# Nanobody substitutions against a DUF3892 protein

The target was a DUF3892 domain-containing protein from Mucilaginibacter, possibly a single domain of it. The site comprised neighbouring β-strands, the loop between them, an adjacent helix and the N-terminus.

Target sequence: MAVRIICIKKDEDSSDNPYLAIDYFEWINERINVTGVTERTLIHDWIKNGNGEAYVTDDKGNKTYLIPAICPQGNKYVKTVDDESKVDLLLLLPDCNLKV

Starting nanobody (VHH): AVQLQASGGGFVQPGGSLRLSCAASGFTFSTYTMGWFRQAPGKEREFVSAIPKNRRSLYYADSVKGRFTISRDNSKNTVYLQMNSLRAEDTATYYCAADRRDTFDPIGPYDYWGQGTQVTVSS

Predicted structure:
């Protein structure tokens, strides 16, 4: 089961790490037309332990899949790039609306 | 014996609002995923919304996102569906259901089903 990430919802008390500033992801499963809103750490665990697949798309429709990661302090997050030196399309997603 | 008693349906004009309730008994409510489904005459039953036991995952059919809000009150063993901006295509019998799985697949078969409540949206 694969979902497309539509937007990110940032915590009001943003951390210095932009990945950890994400509180929730809004996603859609286009095969069944279901939308979900899921906490950052739950998305991490779903991908790592639950065989979950989540992706972002670029302007051309190319899919880039999220991978699970843990910062040096042990906090769980997800990313699309192997580390830091590239612009991550996940962080360029729009903010989610207030209807969560 | 498990019971799921849905209520709160009725007649409403387009653009109106209704709040459905589903009172549950016969199982440990707080450990179940609760869901809402609907079926219009001549159509297959379709998923509307679900709320797992975990505190921060919510699911909606794309057609109701932004208009419907699911919630639960574990102290009352009750799940709710707030339906705003109702349209004629929302006309259906609405069923609540309960499932012990805690999963990202909210459409799969549920363990228990209620008898439903009718919602009619008509000008």
């Amino acid at each position: 089961m694969a979902v497309r990430i539509i937007c990110i919802k940032k915590d009001e008390d943003s951390s210095d790490n932009p990945y950890l500033a994400i509180d929730y992801f809004e996603w859609i499963n286009e095969r069944i037309n279901v939308t979900g809103v899921t906490e950052r750490t739950l998305i991490h665990d779903w991908i790592k332990n639950g065989n979950g697949e989540a992706y972002v798309t670029d302007d051309k429709g190319n899919k880039t899949y999220l991978i699970p990661a843990i910062c040096p302090q042990g906090n769980k997050y997800v990313k699309t790039v192997d580390d830091e030196s590239k612009v991550d399309l996940l962080l360029l997603l729009p903010d989610c609306n207030l209807k969560v | 014996a498990v019971q799921l008693q849905a209520s709160g349906g009725g007649f409403v004009q387009p653009g109106g609002s209704l709040r459905l309730s589903c009172a549950a008994s016969g199982f440990t409510f707080s450990t179940y995923t609760m869901g809402w489904f609907r079926q219009a005459p001549g159509k297959e039953r379709e998923f509307v919304s679900a709320i797992p036991k975990n505190r921060r995952s919510l699911y909606y059919a794309d057609s109701v996102k932004g208009r419907f809000t699911i919630s639960r009150d574990n102290s009352k063993n009750t799940v709710y569906l707030q339906m705003n901006s109702l349209r004629a295509e929302d006309t259906a019998t609405y069923y609540c259901a309960a499932d012990r799985r805690d999963t990202f697949d909210p459409i799969g078969p549920y363990d228990y089903w209620g008898q439903g409540t009718q919602v009619t949206v008509s000008s």

Every structure and outcome here was predicted by computer, and none was measured. Numbering is sequential along each chain and follows no antibody scheme.

In the starting model, the binder's CDR2 and adjoining framework lay along a target strand, while CDR3 reached hydrophobic side chains nearby. Each round tested one substitution on the running best.

## Round 1: Y59S

The binder's Tyr59, in CDR2, rested against target Trp27. With serine in its place, predicted binding was essentially unchanged, and the starting design remained the running best. Ser59 still touched Trp27, while binder Asn54 and Phe104 gained contacts with target Leu42 and Ile43, respectively. The tyrosine ring appeared dispensable.

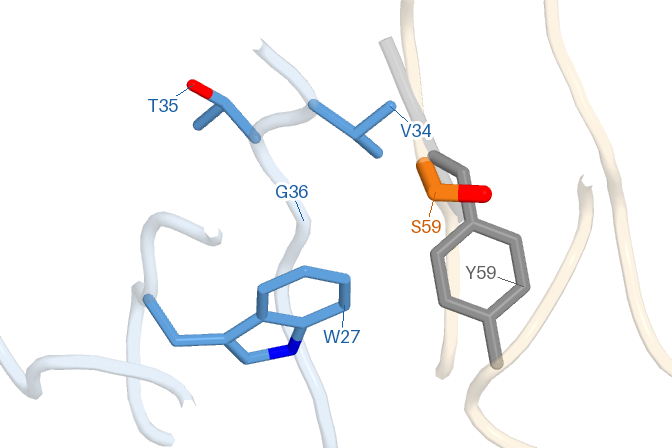
Y59S, with the old side chain in gray, the new one in orange, and target Trp27, Val34, Thr35 and Gly36 in blue. Dashes in these pictures mark polar contacts in a single prediction; the text counts only contacts that most of the models share.

## Round 2: D99R

Asp99, in the binder's CDR3, had no consistent contact with the target. The arginine variant was a better predicted binder and became the running best. Arg99 made no stable contact either, but binder Phe104 now met target Ile43, and binder Pro106 met target Val34. The charge reversal may have acted indirectly, by changing how CDR3 sat.

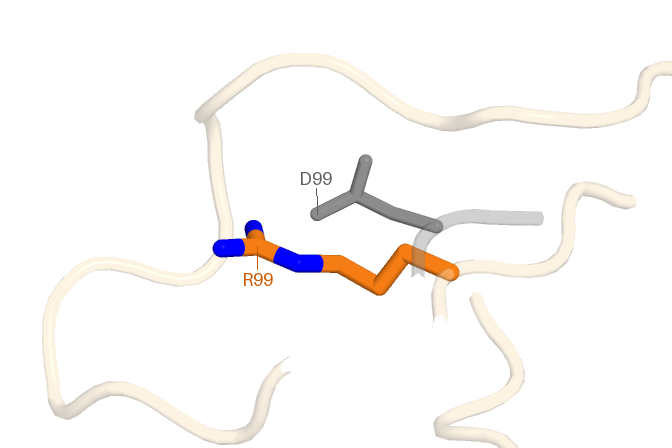
D99R, with no target residue near enough to be drawn.

## Round 3: S57T

In CDR2, the binder's Ser57 sat against target Thr38 and hydrogen-bonded to it. Threonine reduced predicted binding and was not kept. Thr57 preserved both interactions, but binder Phe104 lost target Thr38 and Ile43. Threonine retains a hydroxyl and adds a methyl group, which may have crowded a tight spot.

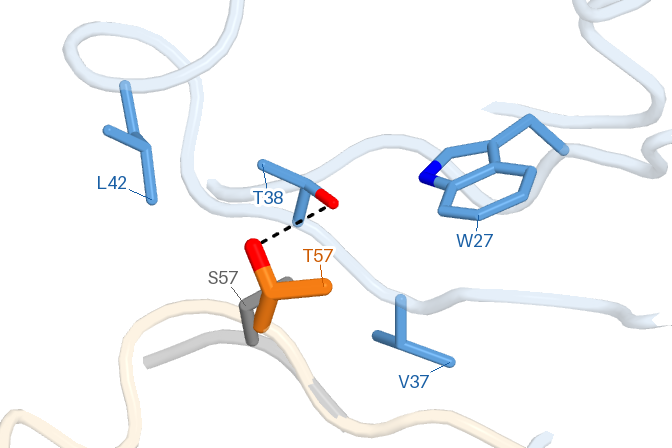
S57T beside target Trp27, Val37, Thr38 and Leu42.

## Round 4: S57H

Histidine next replaced binder Ser57, the partner of target Thr38. This variant was far inferior by the score and was dropped. The nanobody could no longer be placed reliably on the target, perhaps because an imidazole ring needed more room than the position offered.

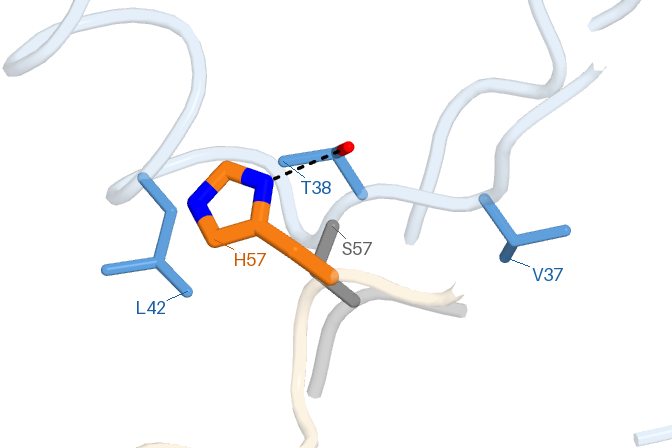
S57H with target Val37, Thr38 and Leu42.

## Round 5: L58M

The backbone of binder Leu58, in CDR2, hydrogen-bonded to that of target Val37. Methionine was predicted to be highly damaging, so leucine stayed. No trustworthy binding arrangement emerged. Methionine can make the same backbone bond, so the contacts did not explain the loss.

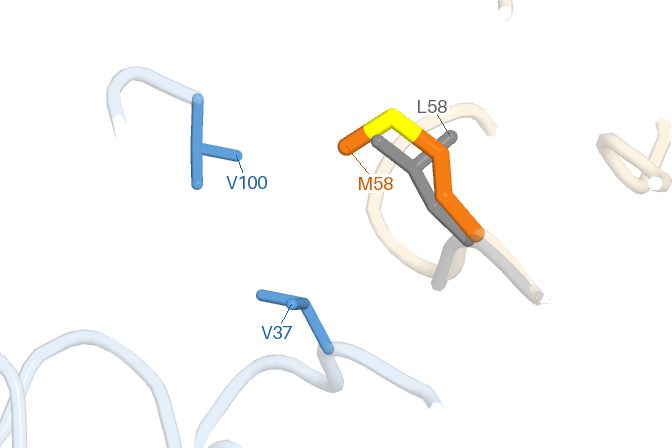
L58M near target Val37 and Val100.

## Round 6: S57N

Binder Ser57, with its hydrogen bond to target Thr38, was changed to asparagine. Predicted binding was sharply reduced, and the variant was set aside. The binder's position became uncertain. Asparagine can form hydrogen bonds too, but its larger amide may have fitted poorly.

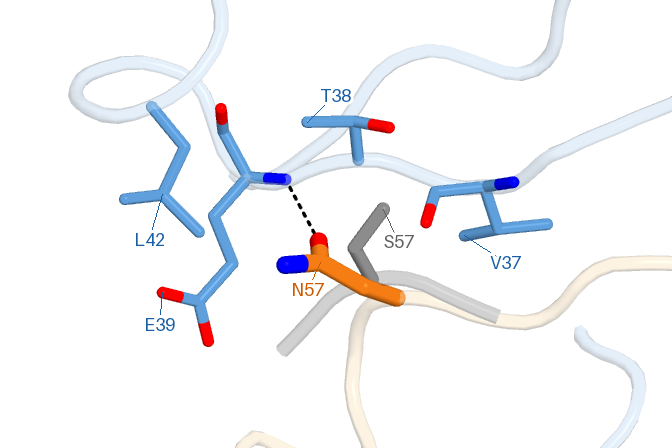
S57N alongside target Val37, Thr38, Glu39 and Leu42.

## Round 7: R56W

Arg56, in the binder's CDR2, lay against target Glu39 and Leu42, forming both a salt bridge and a backbone hydrogen bond with Glu39. Tryptophan made a poorer predicted binder and was not retained.

Trp56 kept the backbone bond and packing with Glu39 but lost the salt bridge and Leu42. Elsewhere, binder Asn54 reached Leu42, and binder Tyr60 gained a hydrogen bond to target Thr35 as binder Asp62 lost one. The binder's Ser57 and Phe104 also stopped packing against target Thr38 and Met1, respectively. Removing the positive charge opposite Glu39 was a likely cause of the decline.

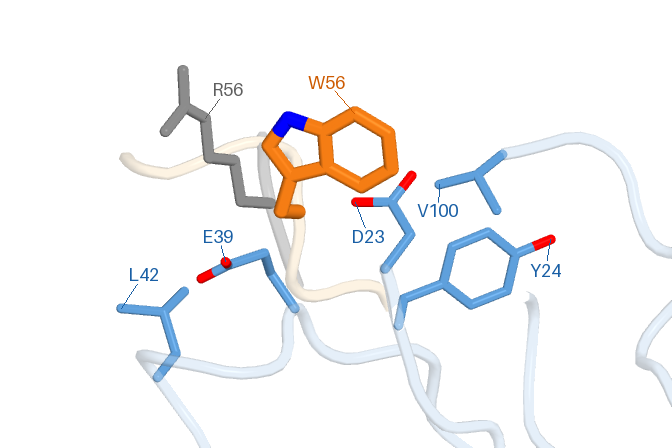
R56W among target Asp23, Tyr24, Glu39, Leu42 and Val100.

## Round 8: L58N

Asparagine replaced binder Leu58, whose backbone paired with target Val37. The result was much inferior by the score and was discarded. As with methionine, the complex could not be modelled with confidence. Leucine's branched, hydrophobic shape may have supported the local fold in a way neither replacement could.

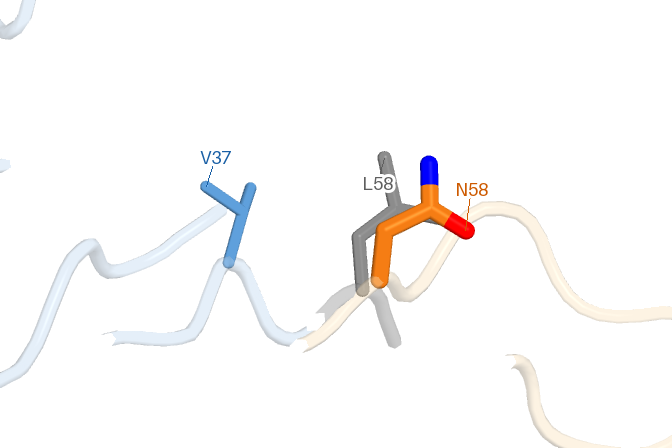
L58N next to target Val37.

## Round 9: F104Y

Phe104, in the binder's CDR3, nestled among target Met1, Trp27, Thr38, Ile43 and Trp46. Tyrosine was predicted to be damaging, and phenylalanine stayed. Tyr104 retained only Trp46, binder Pro106 left target Val34, and contacts around target Thr35 rearranged. The added hydroxyl probably suited this largely hydrophobic patch poorly, since burying a polar group without a partner is costly.

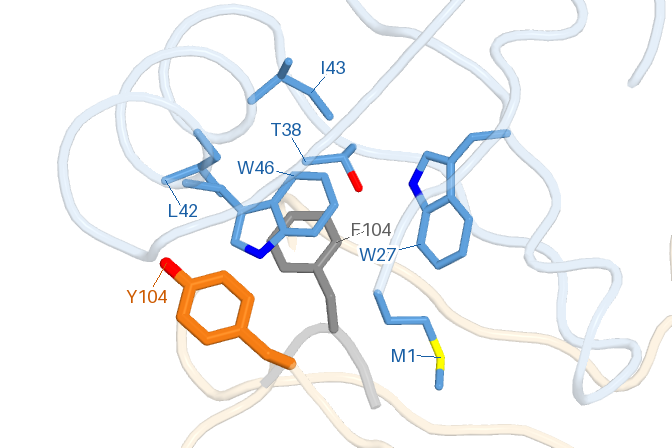
F104Y with target Met1, Trp27, Thr38, Leu42, Ile43 and Trp46.

## Round 10: N54D

The binder's Asn54, in CDR2, made no lasting contact with the target. Aspartate greatly improved predicted binding and joined D99R in the running best. Asp54 had no stable target partner either, so direct contacts did not account for the gain. One possibility is that its negative charge steadied a loop rich in lysine and arginine.

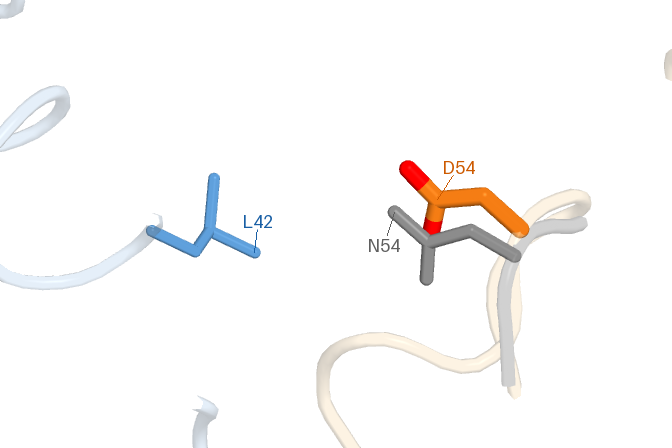
N54D near target Leu42.

## Round 11: S57I

In the new running best, binder Ser57 still touched and hydrogen-bonded to target Thr38. Isoleucine gave a much poorer predicted binder and was rejected. The model found no dependable placement for it. Isoleucine adds branched bulk and removes the hydroxyl, and either could have mattered.

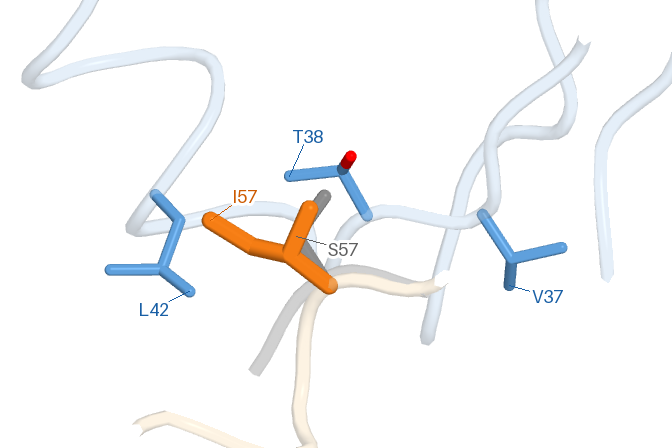
S57I beside target Val37, Thr38 and Leu42.

## Round 12: F104Y

Tyrosine was tried with Asp54 present in the binder, whose Phe104 now contacted target Trp27, Thr38, Leu42 and Trp46. Predicted binding was strongly reduced, and the running best stood. Tyr104 touched only target Trp46 and Gly50, and binder Asp62 lost its hydrogen bond to target Thr35. The more polar ring seemed to have slid away from its hydrophobic seat.

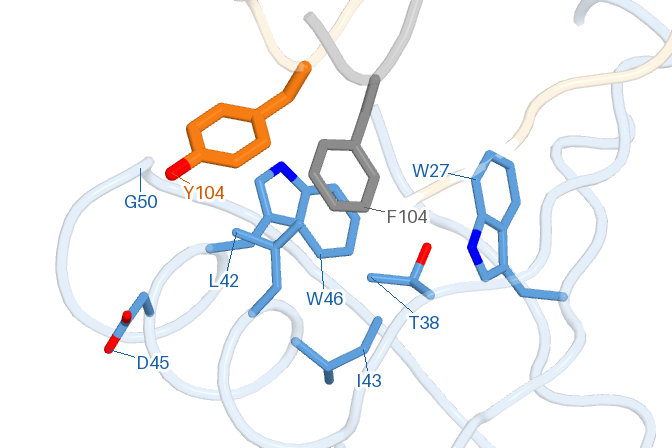
F104Y amid target residues including Trp27, Thr38, Leu42, Trp46 and Gly50.

## Round 13: S57N

Asparagine replaced binder Ser57 opposite target Thr38, this time in the design carrying N54D. It was predicted to be very damaging and was not adopted. Asn57 kept both the hydrogen bond and the packing with Thr38, but binder Arg56 lost a hydrogen bond to target Thr41. Accommodating the amide may have disturbed this neighbour.

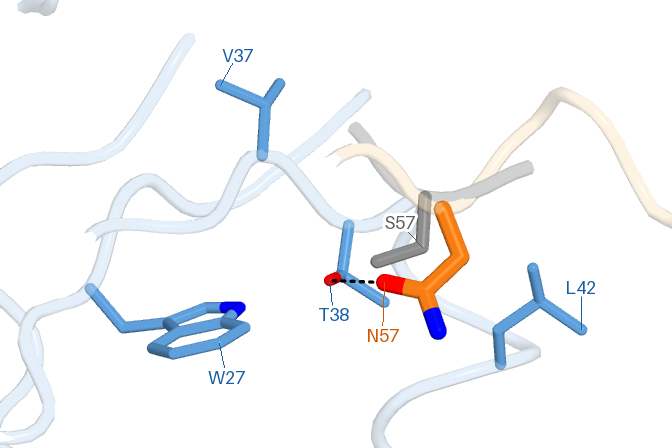
S57N with target Trp27, Val37, Thr38 and Leu42.

## Round 14: S57R

Binder Ser57, tucked against target Thr38, was exchanged for arginine. By the score this was far inferior, so serine remained. No reliable complex was obtained, consistent with a position too confined for a long, charged side chain.

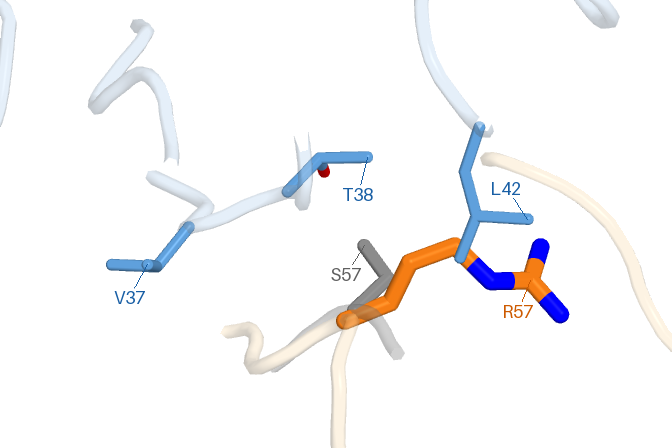
S57R near target Val37, Thr38 and Leu42.

## Round 15: D105Y

Asp105, in the binder's CDR3, only grazed target Ile32. Tyrosine was predicted to be advantageous and was carried forward with D99R and N54D. Tyr105 lay against target Met1, although binder Ile107 lost contact with target Val34. An aromatic ring probably offered the nonpolar methionine a better surface than a short carboxylate could.

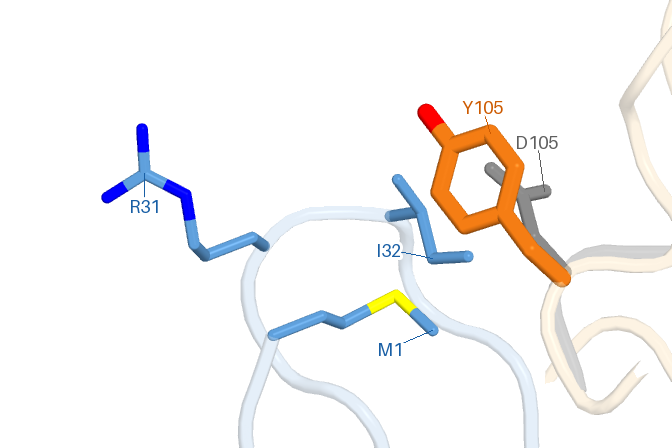
D105Y with target Met1, Arg31 and Ile32.

## Round 16: F104Y

Beside the new Tyr105, binder Phe104 touched target Trp27, Thr38, Leu42, Ile43 and Trp46. Changing it to tyrosine produced a far poorer predicted binder, which was dropped. Tyr104 contacted target Asp45, Trp46 and Gly50. Binder Ser57 gained a hydrogen bond to the backbone of target Val37, while binder Pro106 lost target Val34. Again, the hydroxyl appeared to displace the ring from the hydrophobic patch.

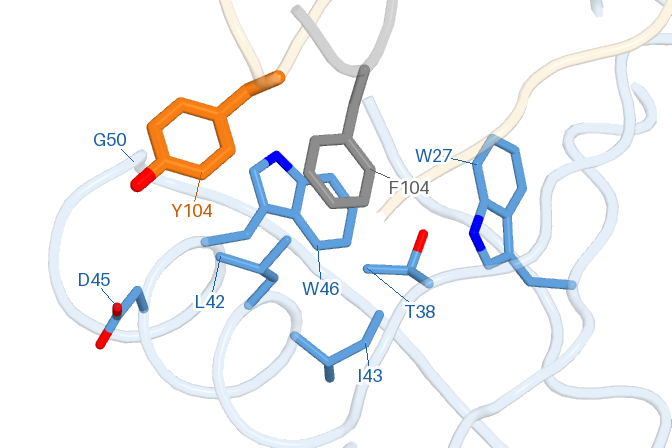
F104Y among target residues including Trp27, Ile43, Asp45, Trp46 and Gly50.

## Round 17: S57N

With D105Y in place, asparagine was substituted for binder Ser57, still paired with target Thr38. Predicted binding was greatly reduced, leaving the running best as it was. Asn57 maintained serine's contacts, but binder Phe104 lost target Leu42. Keeping the hydrogen bond was apparently not enough when the side chain grew.

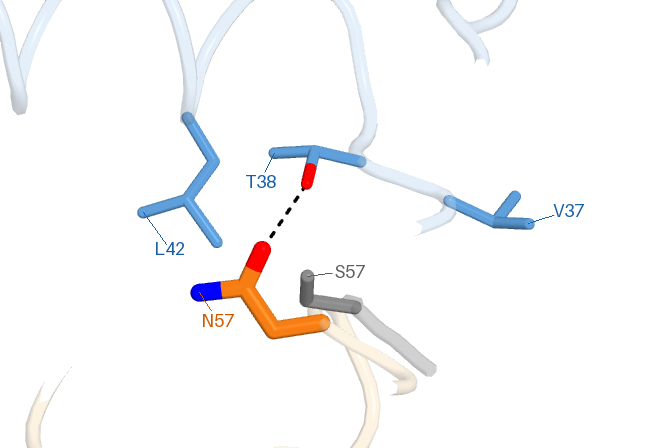
S57N next to target Val37, Thr38 and Leu42.

## Round 18: P106D

The binder's Pro106, in CDR3, leaned on target Val34. Aspartate was predicted to be severely damaging and was not kept. Asp106 found no consistent partner, binder Phe104 lost target Trp27, and binder Tyr105 shifted from target Met1 to Trp27. Proline likely supplied both a nonpolar contact and the rigidity that positioned the neighbouring rings.

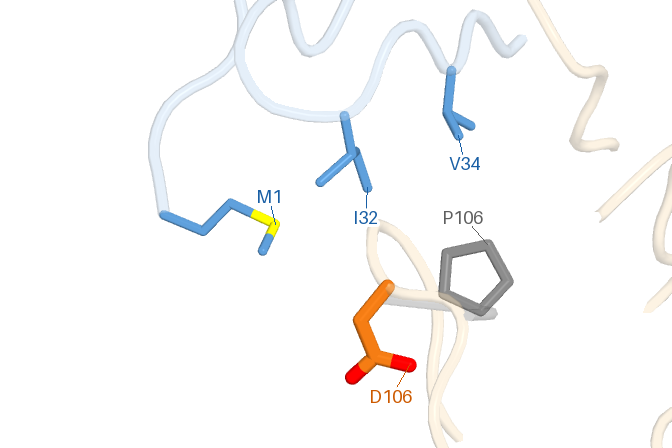
P106D with target Met1, Ile32 and Val34.

## The overall best and what this target wants

The top-ranked variant combined N54D, D99R and D105Y. It was far superior to the start by the score, and its interface was modelled with confidence.

Final sequence: AVQLQASGGGFVQPGGSLRLSCAASGFTFSTYTMGWFRQAPGKEREFVSAIPKDRRSLYYADSVKGRFTISRDNSKNTVYLQMNSLRAEDTATYYCAARRRDTFYPIGPYDYWGQGTQVTVSS

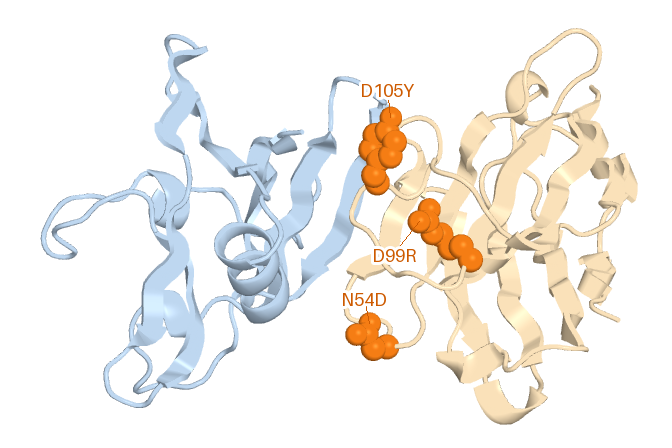
The final complex, with the target in pale blue, the binder in pale orange, and the side chains changed by N54D, D99R and D105Y as orange spheres.

The predictions favored a binder that paired with the target's strand, through backbone hydrogen bonds from binder Arg56, Leu58, Tyr60 and Asp62 to target Glu39, Val37, Thr35 and Asn33, respectively. Along this stretch of the binder, they preferred positively charged arginine to tryptophan at 56, small serine to every larger residue tried at 57, and leucine to methionine or asparagine at 58. Position 59 tolerated serine. Binder Lys65 formed a salt bridge with target Glu26, and binder Phe47 and Ile107 touched target Val34 and Ile32, though these positions were never varied.

In CDR3, the predictions favored hydrophobic packing: binder Phe104 against target Trp27, Thr38, Leu42, Ile43 and Trp46, binder Tyr105 against target Met1, and binder Pro106 against target Val34. They argued against a ring hydroxyl at 104 or aspartate at 106. They also favored Asp54 and Arg99 in the binder, which suggests that loop residues can shape an interface without steadily touching the target.